# Substitutions in a minibinder against a RelE/ParE family toxin

The target is a type II toxin-antitoxin system RelE/ParE family toxin from Corynebacterium variabile.

Target sequence: MRFAQQDLKEYWLGGRLPRRVPPELRKRLSMKLATLAAVTSLEQLRIPPSNNLEKLRGDWDGYFSIRANQKYRIVFRWTEEGADDVDIIDYH

Starting binder sequence: SVNVNLLDNFSPEERLIMHNFLIDAKTGKGLSESQKRKIKALNKRFKEILAKTLHLLEHGDERTPEFAKEFKSLVAQLKSILKQYEAVKAQ

All structures and binding effects described here are computed predictions, not measurements.

## Variant 1

Would the binder be expected to bind better or worse with glutamine in place of both Leu16 and Leu22?

Far worse, by prediction. In the binder's first helix, Leu22 rests against the target's Trp12, Ala37 and Ala38, while Leu16 only grazes target Leu13. The variant has no reliable modelled pose. Polar glutamine probably suits this nonpolar surface poorly, though neither substitution is tested alone. The starting design remains the current lead, on which each variant builds until one improves on it.

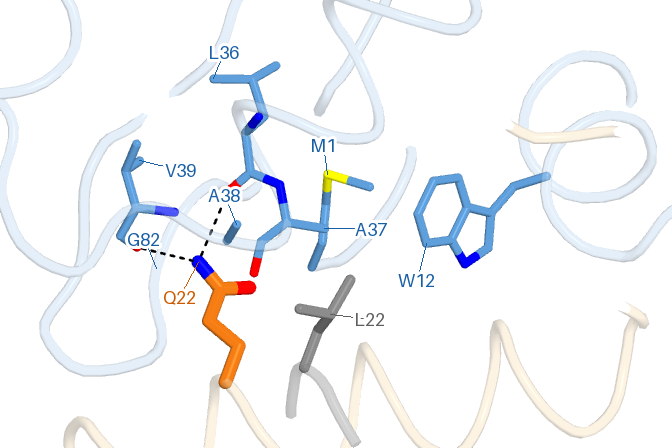
Glutamine (orange) in place of binder Leu22 (gray), with target residues in blue, including Trp12, Ala37 and Ala38. The close-ups each come from a single predicted structure, whose polar contacts are dashed; only those that persist from model to model count as bonds in the text.

## Variant 2

Does predicted binding go up, go down or stay flat with alanine in place of Leu7 and glutamate in place of Arg15?

Down, sharply. In the current lead, loop residue Leu7 nestles against the target's Tyr11, Trp12 and Ser30. Binder Arg15 hydrogen-bonds to the backbone of target Tyr11 and lies along Leu13 and Gly14. Glutamate might ease repulsion from target Arg26, but it cannot donate that bond, and alanine offers much less surface than leucine. No dependable pose emerges.

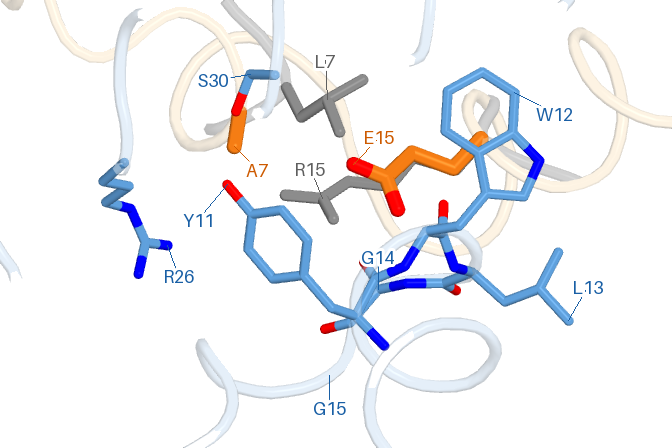
Alanine in place of Leu7 and glutamate in place of Arg15, near the target's Tyr11, Trp12, Arg26 and Ser30.

## Variant 3

Is the target predicted to be bound less tightly with proline in place of Val2 and glutamate in place of Asn5?

Yes, much less tightly. Both sit in the binder's opening loop, where Val2 has no lasting target contact and Asn5 touches the target's Arg26 and Lys27, hydrogen-bonding to the latter's backbone. Glutamate looks compatible with those positive charges, yet the binder's placement becomes uncertain. Losing the amide or stiffening the loop with proline could be responsible.

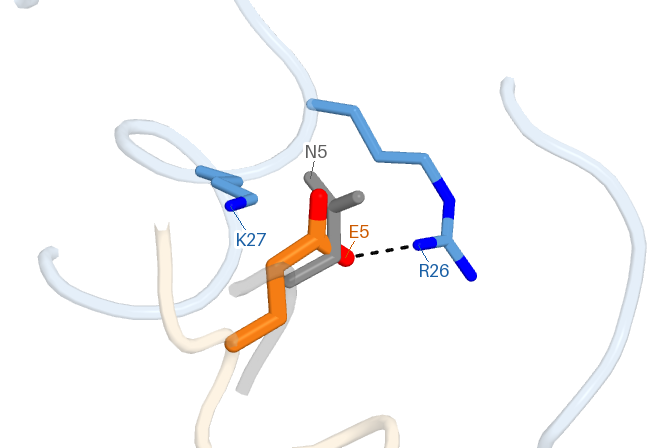
Glutamate in place of Asn5, beside the target's Arg26 and Lys27.

## Variant 4

Would a colleague be right to expect poorer binding with phenylalanine in place of Leu6 and histidine in place of Lys47?

No, predicted binding is comparable. Binder Leu6 touches only target Met31, whereas phenylalanine also reaches Ser30 and Ala34, and the loop gains backbone hydrogen bonds to target Ser30. In the second helix, histidine gives up lysine's hydrogen bonds to the target's Thr40 and Gln44 and leans on Val39 and Gln44. Gains and losses may cancel, and neither substitution is kept.

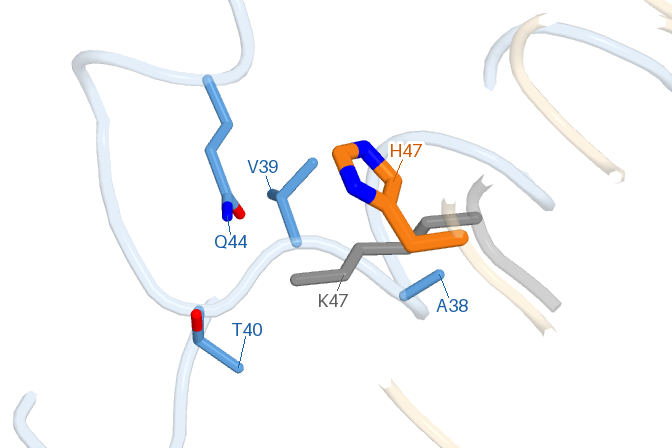
Histidine in place of Lys47, with the target's Ala38, Val39, Thr40 and Gln44.

## Variant 5

Is modelled binding better or worse with tyrosine in place of Arg15 and glutamine in place of Asn43?

Much worse. Both original residues hydrogen-bond to the target's backbone, Arg15 at Tyr11 and Asn43, from the second helix, at Ala38. Such bonds depend on reach and angle, which a rigid ring or a longer amide could upset. Without a trustworthy pose for the variant, this remains an inference.

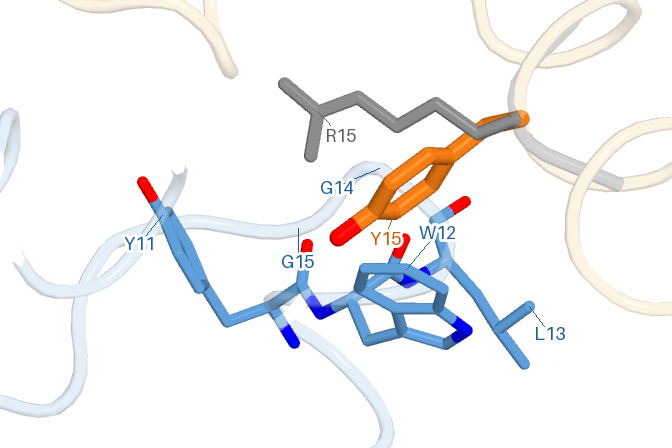
Tyrosine in place of Arg15, alongside the target's Tyr11 through Gly15.

## Variant 6

Up, down or flat: where does predicted binding go with valine in place of both Leu16 and Asn43?

Flat, so the current lead stays. Binder Val16 settles against target Leu13, while Val43 loses the hydrogen bond to target Ala38. Among other shifts, binder Met18 reaches target Trp12 and binder Leu50 reaches target Ala38, as Leu22 leaves the target's Ala37 and Ala38. The Asn43 bond appears dispensable, at least when other contacts adjust.

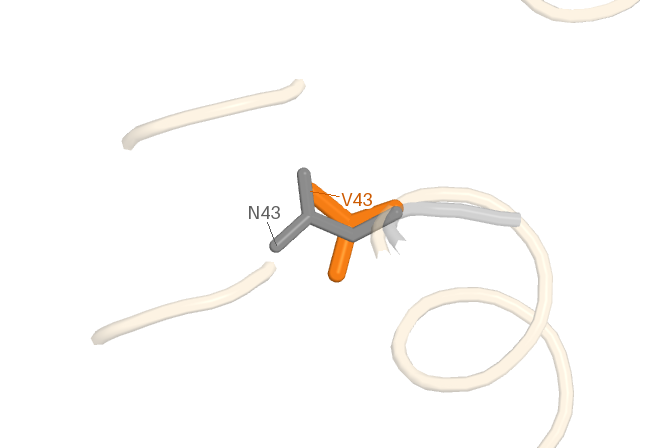
Valine in place of Asn43, with no target residue near enough to be drawn.

## Variant 7

Should we expect a looser hold on the target with isoleucine in place of Leu6 and phenylalanine in place of Leu7?

Yes, the predicted hold is looser. Binder Ile6 loses target Met31 and only brushes Lys27. Phe7 lies against the target's Ser30 and Met31, without leucine's contacts to Tyr11 and Trp12, and binder His19 loses its hydrogen bond to that tryptophan. New contacts elsewhere, including binder Glu58 with target Ser50, apparently do not make up for the losses at this aromatic patch.

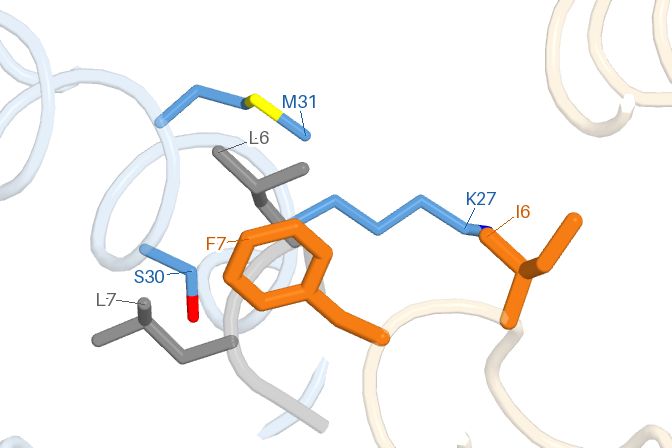
Isoleucine in place of Leu6 and phenylalanine in place of Leu7, with the target's Lys27, Ser30 and Met31.

## Variant 8

Is it true that predicted binding is poorer with tyrosine in place of Leu7 and arginine in place of Thr27?

Yes, far poorer. Binder Thr27, in the first helix, touches target Glu81, so arginine could in principle form a salt bridge there, but the variant cannot be placed with confidence. As in the previous variant, an aromatic ring at position 7 may fit less well than leucine beside the target's Tyr11 and Trp12. The arginine could also contribute.

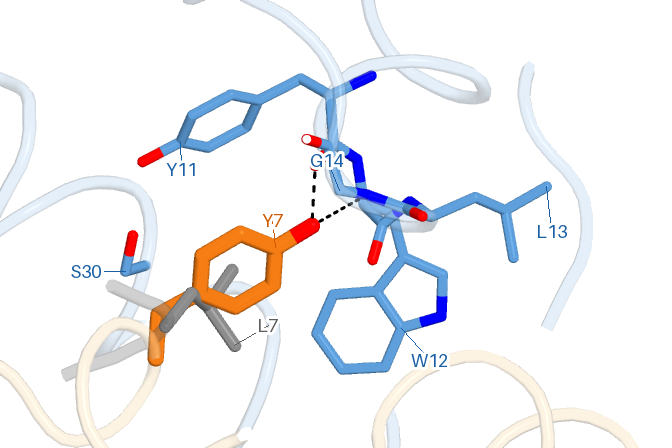
Tyrosine in place of Leu7, near the target's Tyr11, Trp12 and Ser30.

## Variant 9

Would predicted binding be better or worse with valine in place of Thr53 and serine in place of Ala68?

Far better, and this variant becomes the current lead. Position 53, in the binder's second helix, touches target Met31 before and after. Valine swaps threonine's hydroxyl for a methyl group, plausibly a better match for nonpolar methionine at nearly the same size. Position 68, in the third helix, has no stable target contact either way, but an indirect contribution cannot be excluded.

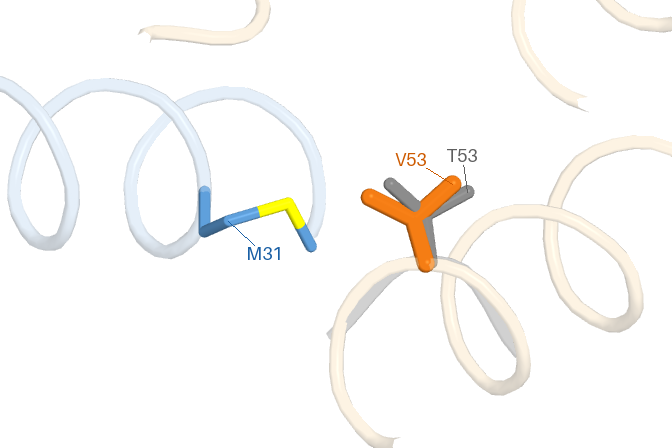
Valine in place of Thr53, beside the target's Met31.

## Variant 10

Does computed binding rise, fall or stay level with serine in place of Leu50 and phenylalanine in place of Leu54?

It falls steeply. These second-helix leucines meet the target's Ala34 and Pro48, respectively, in the current lead. Small, polar serine would give up nonpolar packing, while phenylalanine may be awkward to accommodate. The modelled complex is too uncertain to distinguish these explanations.

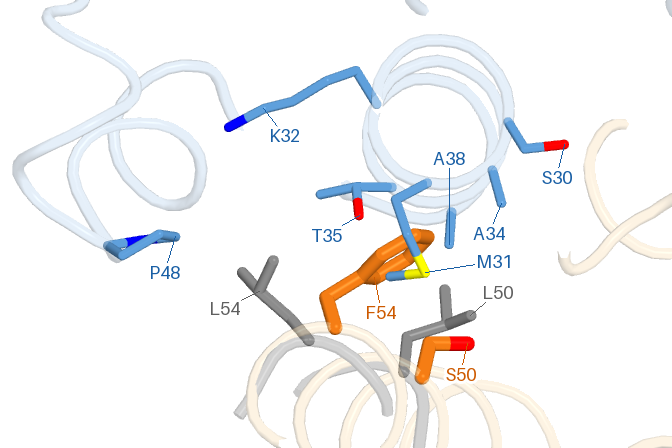
Serine in place of Leu50 and phenylalanine in place of Leu54, with the target's Met31, Ala34 and Pro48.

## Variant 11

Will the modelled binder hold the target less tightly with glutamine in place of Asn43 and valine in place of Leu57?

Yes, far less tightly in the prediction. Binder Leu57 lies against the target's Lys27 and Met31, and the shorter valine may not reach them. Glutamine at binder position 43 again appears in a variant with no credible pose, which casts suspicion on it, although it has a companion substitution both times.

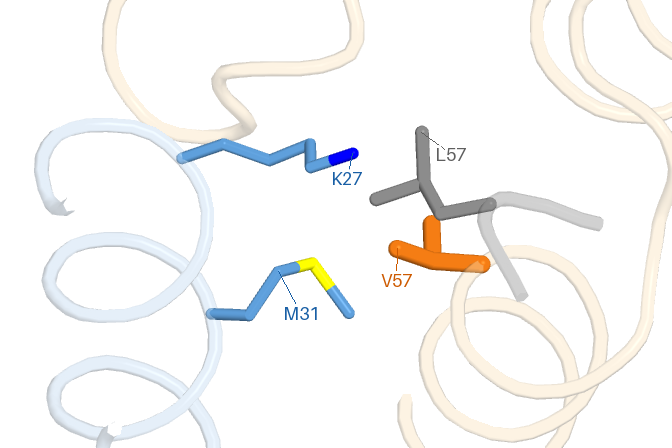
Valine in place of Leu57, with the target's Lys27 and Met31.

## Variant 12

If a colleague expects weaker binding with phenylalanine in place of Met18 and tyrosine in place of Lys26, does the prediction agree?

Yes, by a wide margin. In the first helix, Met18 only skims target Trp12, but Lys26 hydrogen-bonds to the backbone of the target's Ala37 and Val39 and touches Gly82. Lysine's flexible chain and ammonium tip suit backbone carbonyls, an arrangement tyrosine probably cannot reproduce. The variant's own contacts cannot be reliably assigned.

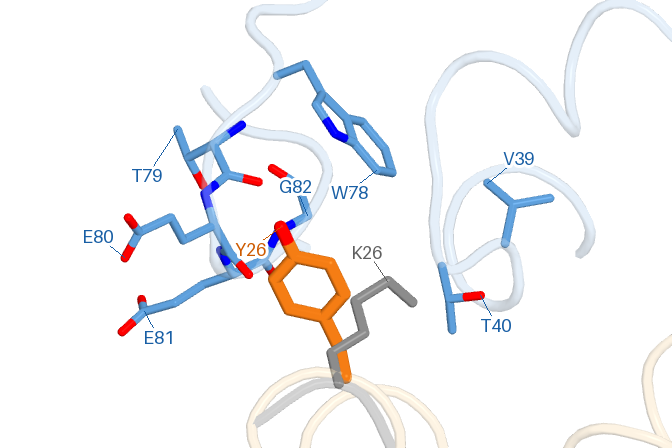
Tyrosine in place of Lys26, near the target's Val39, Thr40, Glu81 and Gly82.

## Variant 13

Should the binder fare better or worse with tyrosine in place of Asn5 and methionine in place of Lys47?

Much worse, according to the prediction. Binder Tyr5 still touches the target's Arg26 and Lys27 but lacks the hydrogen bond to the Lys27 backbone. Met47 rests on the target's Ala38, Val39 and Gln44 without lysine's hydrogen bonds. Variant 4 loses those same lysine bonds at no net cost, so the bulky tyrosine is a reasonable, though unproven, suspect.

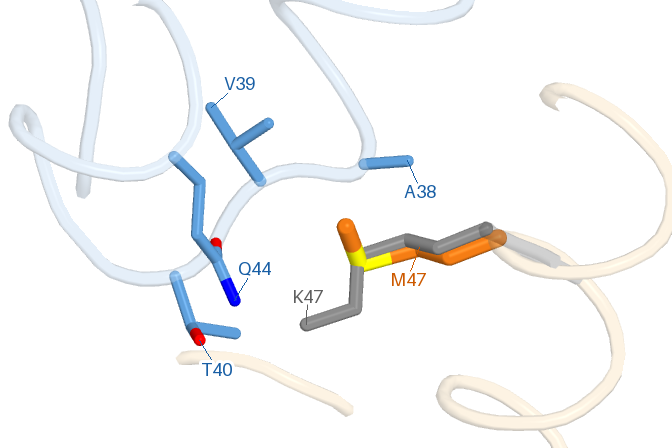
Methionine in place of Lys47, with the target's Ala38, Val39, Thr40 and Gln44.

## Variant 14

Is predicted binding up, down or flat with isoleucine in place of Arg15 and phenylalanine in place of Val53?

Down, a long way. Isoleucine's side chain cannot supply arginine's hydrogen bond to the backbone of target Tyr11, and phenylalanine may crowd target Met31 where valine fits. Either could explain why no convincing pose is found. Making interface residues nonpolar or larger is evidently not enough.

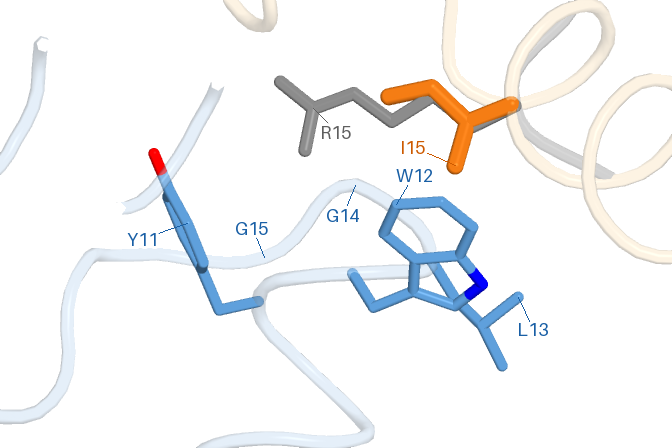
Isoleucine in place of Arg15, beside the target's Tyr11 through Gly15.

## Variant 15

Is the target expected to be held less tightly with serine in place of Asn5 and valine in place of Ile23?

No, more tightly by prediction, and both substitutions join the current lead. Binder Ser5 keeps the contact with target Arg26 and the hydrogen bond to the Lys27 backbone, while binder Leu6 gains a backbone hydrogen bond to target Ser30. A smaller polar residue may let the loop settle closer. Binder position 23 only grazes target Met1 before and after, so its share is unclear.

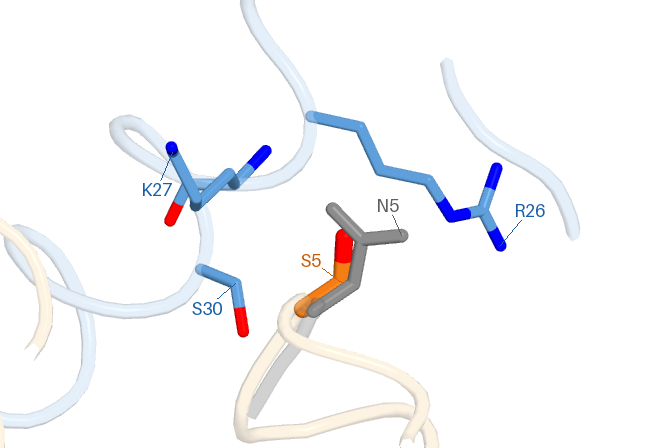
Serine in place of Asn5, with the target's Arg26, Lys27 and Ser30.

## Variant 16

Would it be fair to expect poorer binding with isoleucine in place of Met18 and asparagine in place of Lys47?

Yes, predicted binding is far poorer. Asparagine may be too short for lysine's hydrogen bonds to the target's Thr40 and Gln44, and too polar to compensate by packing against Ala38. Binder Met18 has little contact with target Trp12, but branched isoleucine could disturb the first helix. There is no reliable pose against which to check either idea.

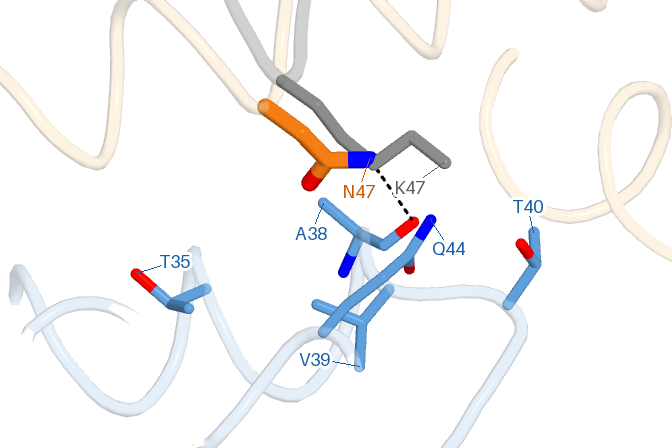
Asparagine in place of Lys47, near the target's Ala38, Thr40 and Gln44.

## Variant 17

Does computed binding get better or worse with lysine in place of Pro12 and arginine in place of Asn43?

Far worse. Binder Lys12, like the proline, scarcely meets the target. Arg43 loses the backbone hydrogen bond and only brushes the target's Ala38 and Thr40. Elsewhere, binder Leu22, Lys26 and Lys47 lose contacts with the target's Trp12, Gly82 and Thr40, respectively. Since valine is tolerated at position 43, disruption by a long side chain seems likelier than the missing bond alone.

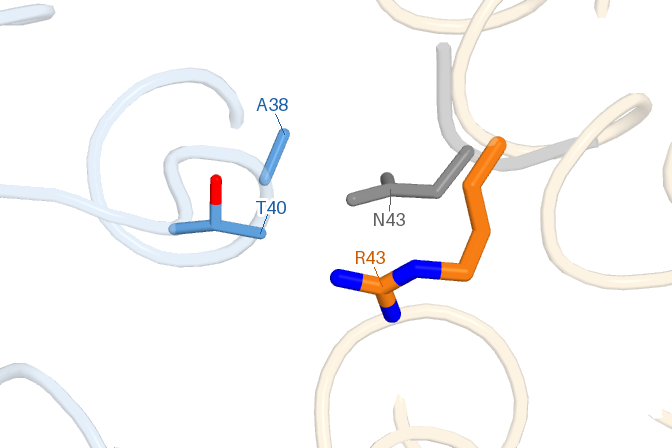
Arginine in place of Asn43, with the target's Ala38 and Thr40.

## Variant 18

Up, down or flat: how does predicted binding respond to tryptophan in place of both Val4 and Arg15?

Down, heavily. Binder Val4 sits against target Lys27, and Arg15 runs along the target's Tyr11, Leu13 and Gly14. Large, rigid rings may fit neither site, and the variant's position on the target is unresolved. Every replacement of Arg15 so far accompanies a large predicted loss, suggesting that its reach and hydrogen bonding matter.

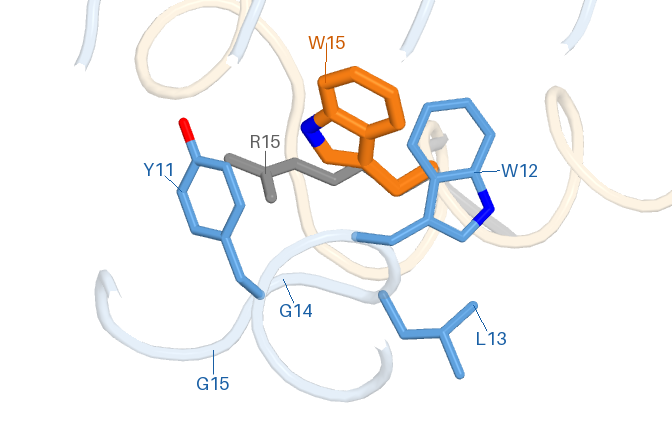
Tryptophan in place of Arg15, alongside the target's Tyr11 through Gly15.

## Variant 19

Is the target predicted to be bound less tightly with leucine in place of Lys47 and arginine in place of Leu54?

No, more tightly, making this the current lead. Binder Leu47 trades hydrogen bonds to the target's Thr40 and Gln44 for nonpolar contact with Val39, while keeping Ala38, which binder Phe46 now also touches. Arg54 retains leucine's contacts with the target's Met31 and Pro48, though binder Leu57 loses Met31. Better packing around target Ala38 may explain the gain, but the two substitutions are not separated.

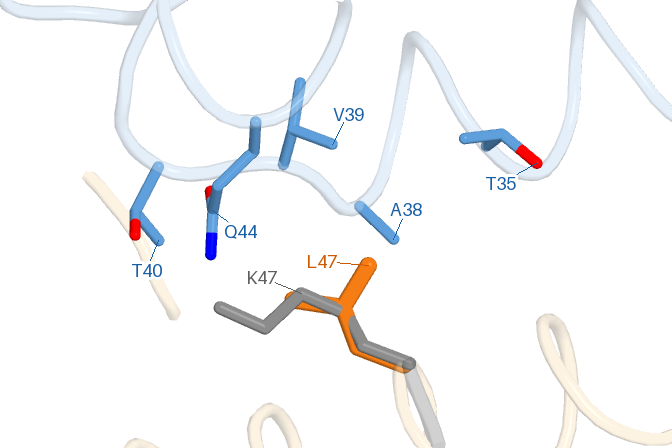
Leucine in place of Lys47, with the target's Ala38, Val39, Thr40 and Gln44.

## What does this target want from a binder?

The best design overall is variant 19, predicted to bind far better than the start. It carries serine in place of Asn5, valine in place of Ile23, leucine in place of Lys47, valine in place of Thr53, arginine in place of Leu54 and serine in place of Ala68.

Final binder sequence: SVNVSLLDNFSPEERLIMHNFLVDAKTGKGLSESQKRKIKALNKRFLEILAKVRHLLEHGDERTPEFSKEFKSLVAQLKSILKQYEAVKAQ

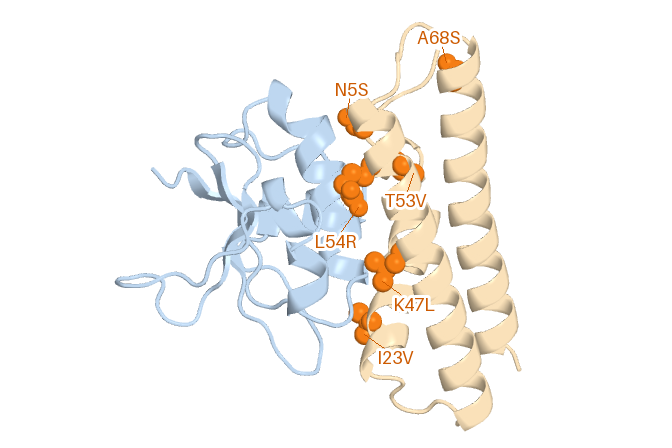
The whole final complex, with the target in pale blue, the binder in pale orange and side chains that differ from the start as orange spheres.

The predictions favor medium-sized aliphatic side chains against the target's nonpolar surface. Binder Leu47, Leu50 and Val53 cover the target's Met31, Ala34, Ala38 and Val39, while binder Leu7 and Leu22 meet target Trp12. Binder position 54 accepts leucine or arginine, whose long stem can also pack.

Around this core, the favored design hydrogen-bonds to the target's backbone through binder Arg15, Lys26 and Asn43, though the last can give way to valine. A small polar residue suits binder position 5, even though its hydrogen bond is absent from the final model. Binder His19 bonds to target Trp12, and binder Asp8 and Glu62 form salt bridges with the target's Arg26 and Lys27, but these binder positions are never varied.

The predictions argue against replacing Arg15 or Lys26, placing aromatic rings at binder positions 5, 7, 53 or 54, lengthening residue 43, or putting polar residues at 22 or 50. Because every substitution comes paired with another, each of these preferences is an inference.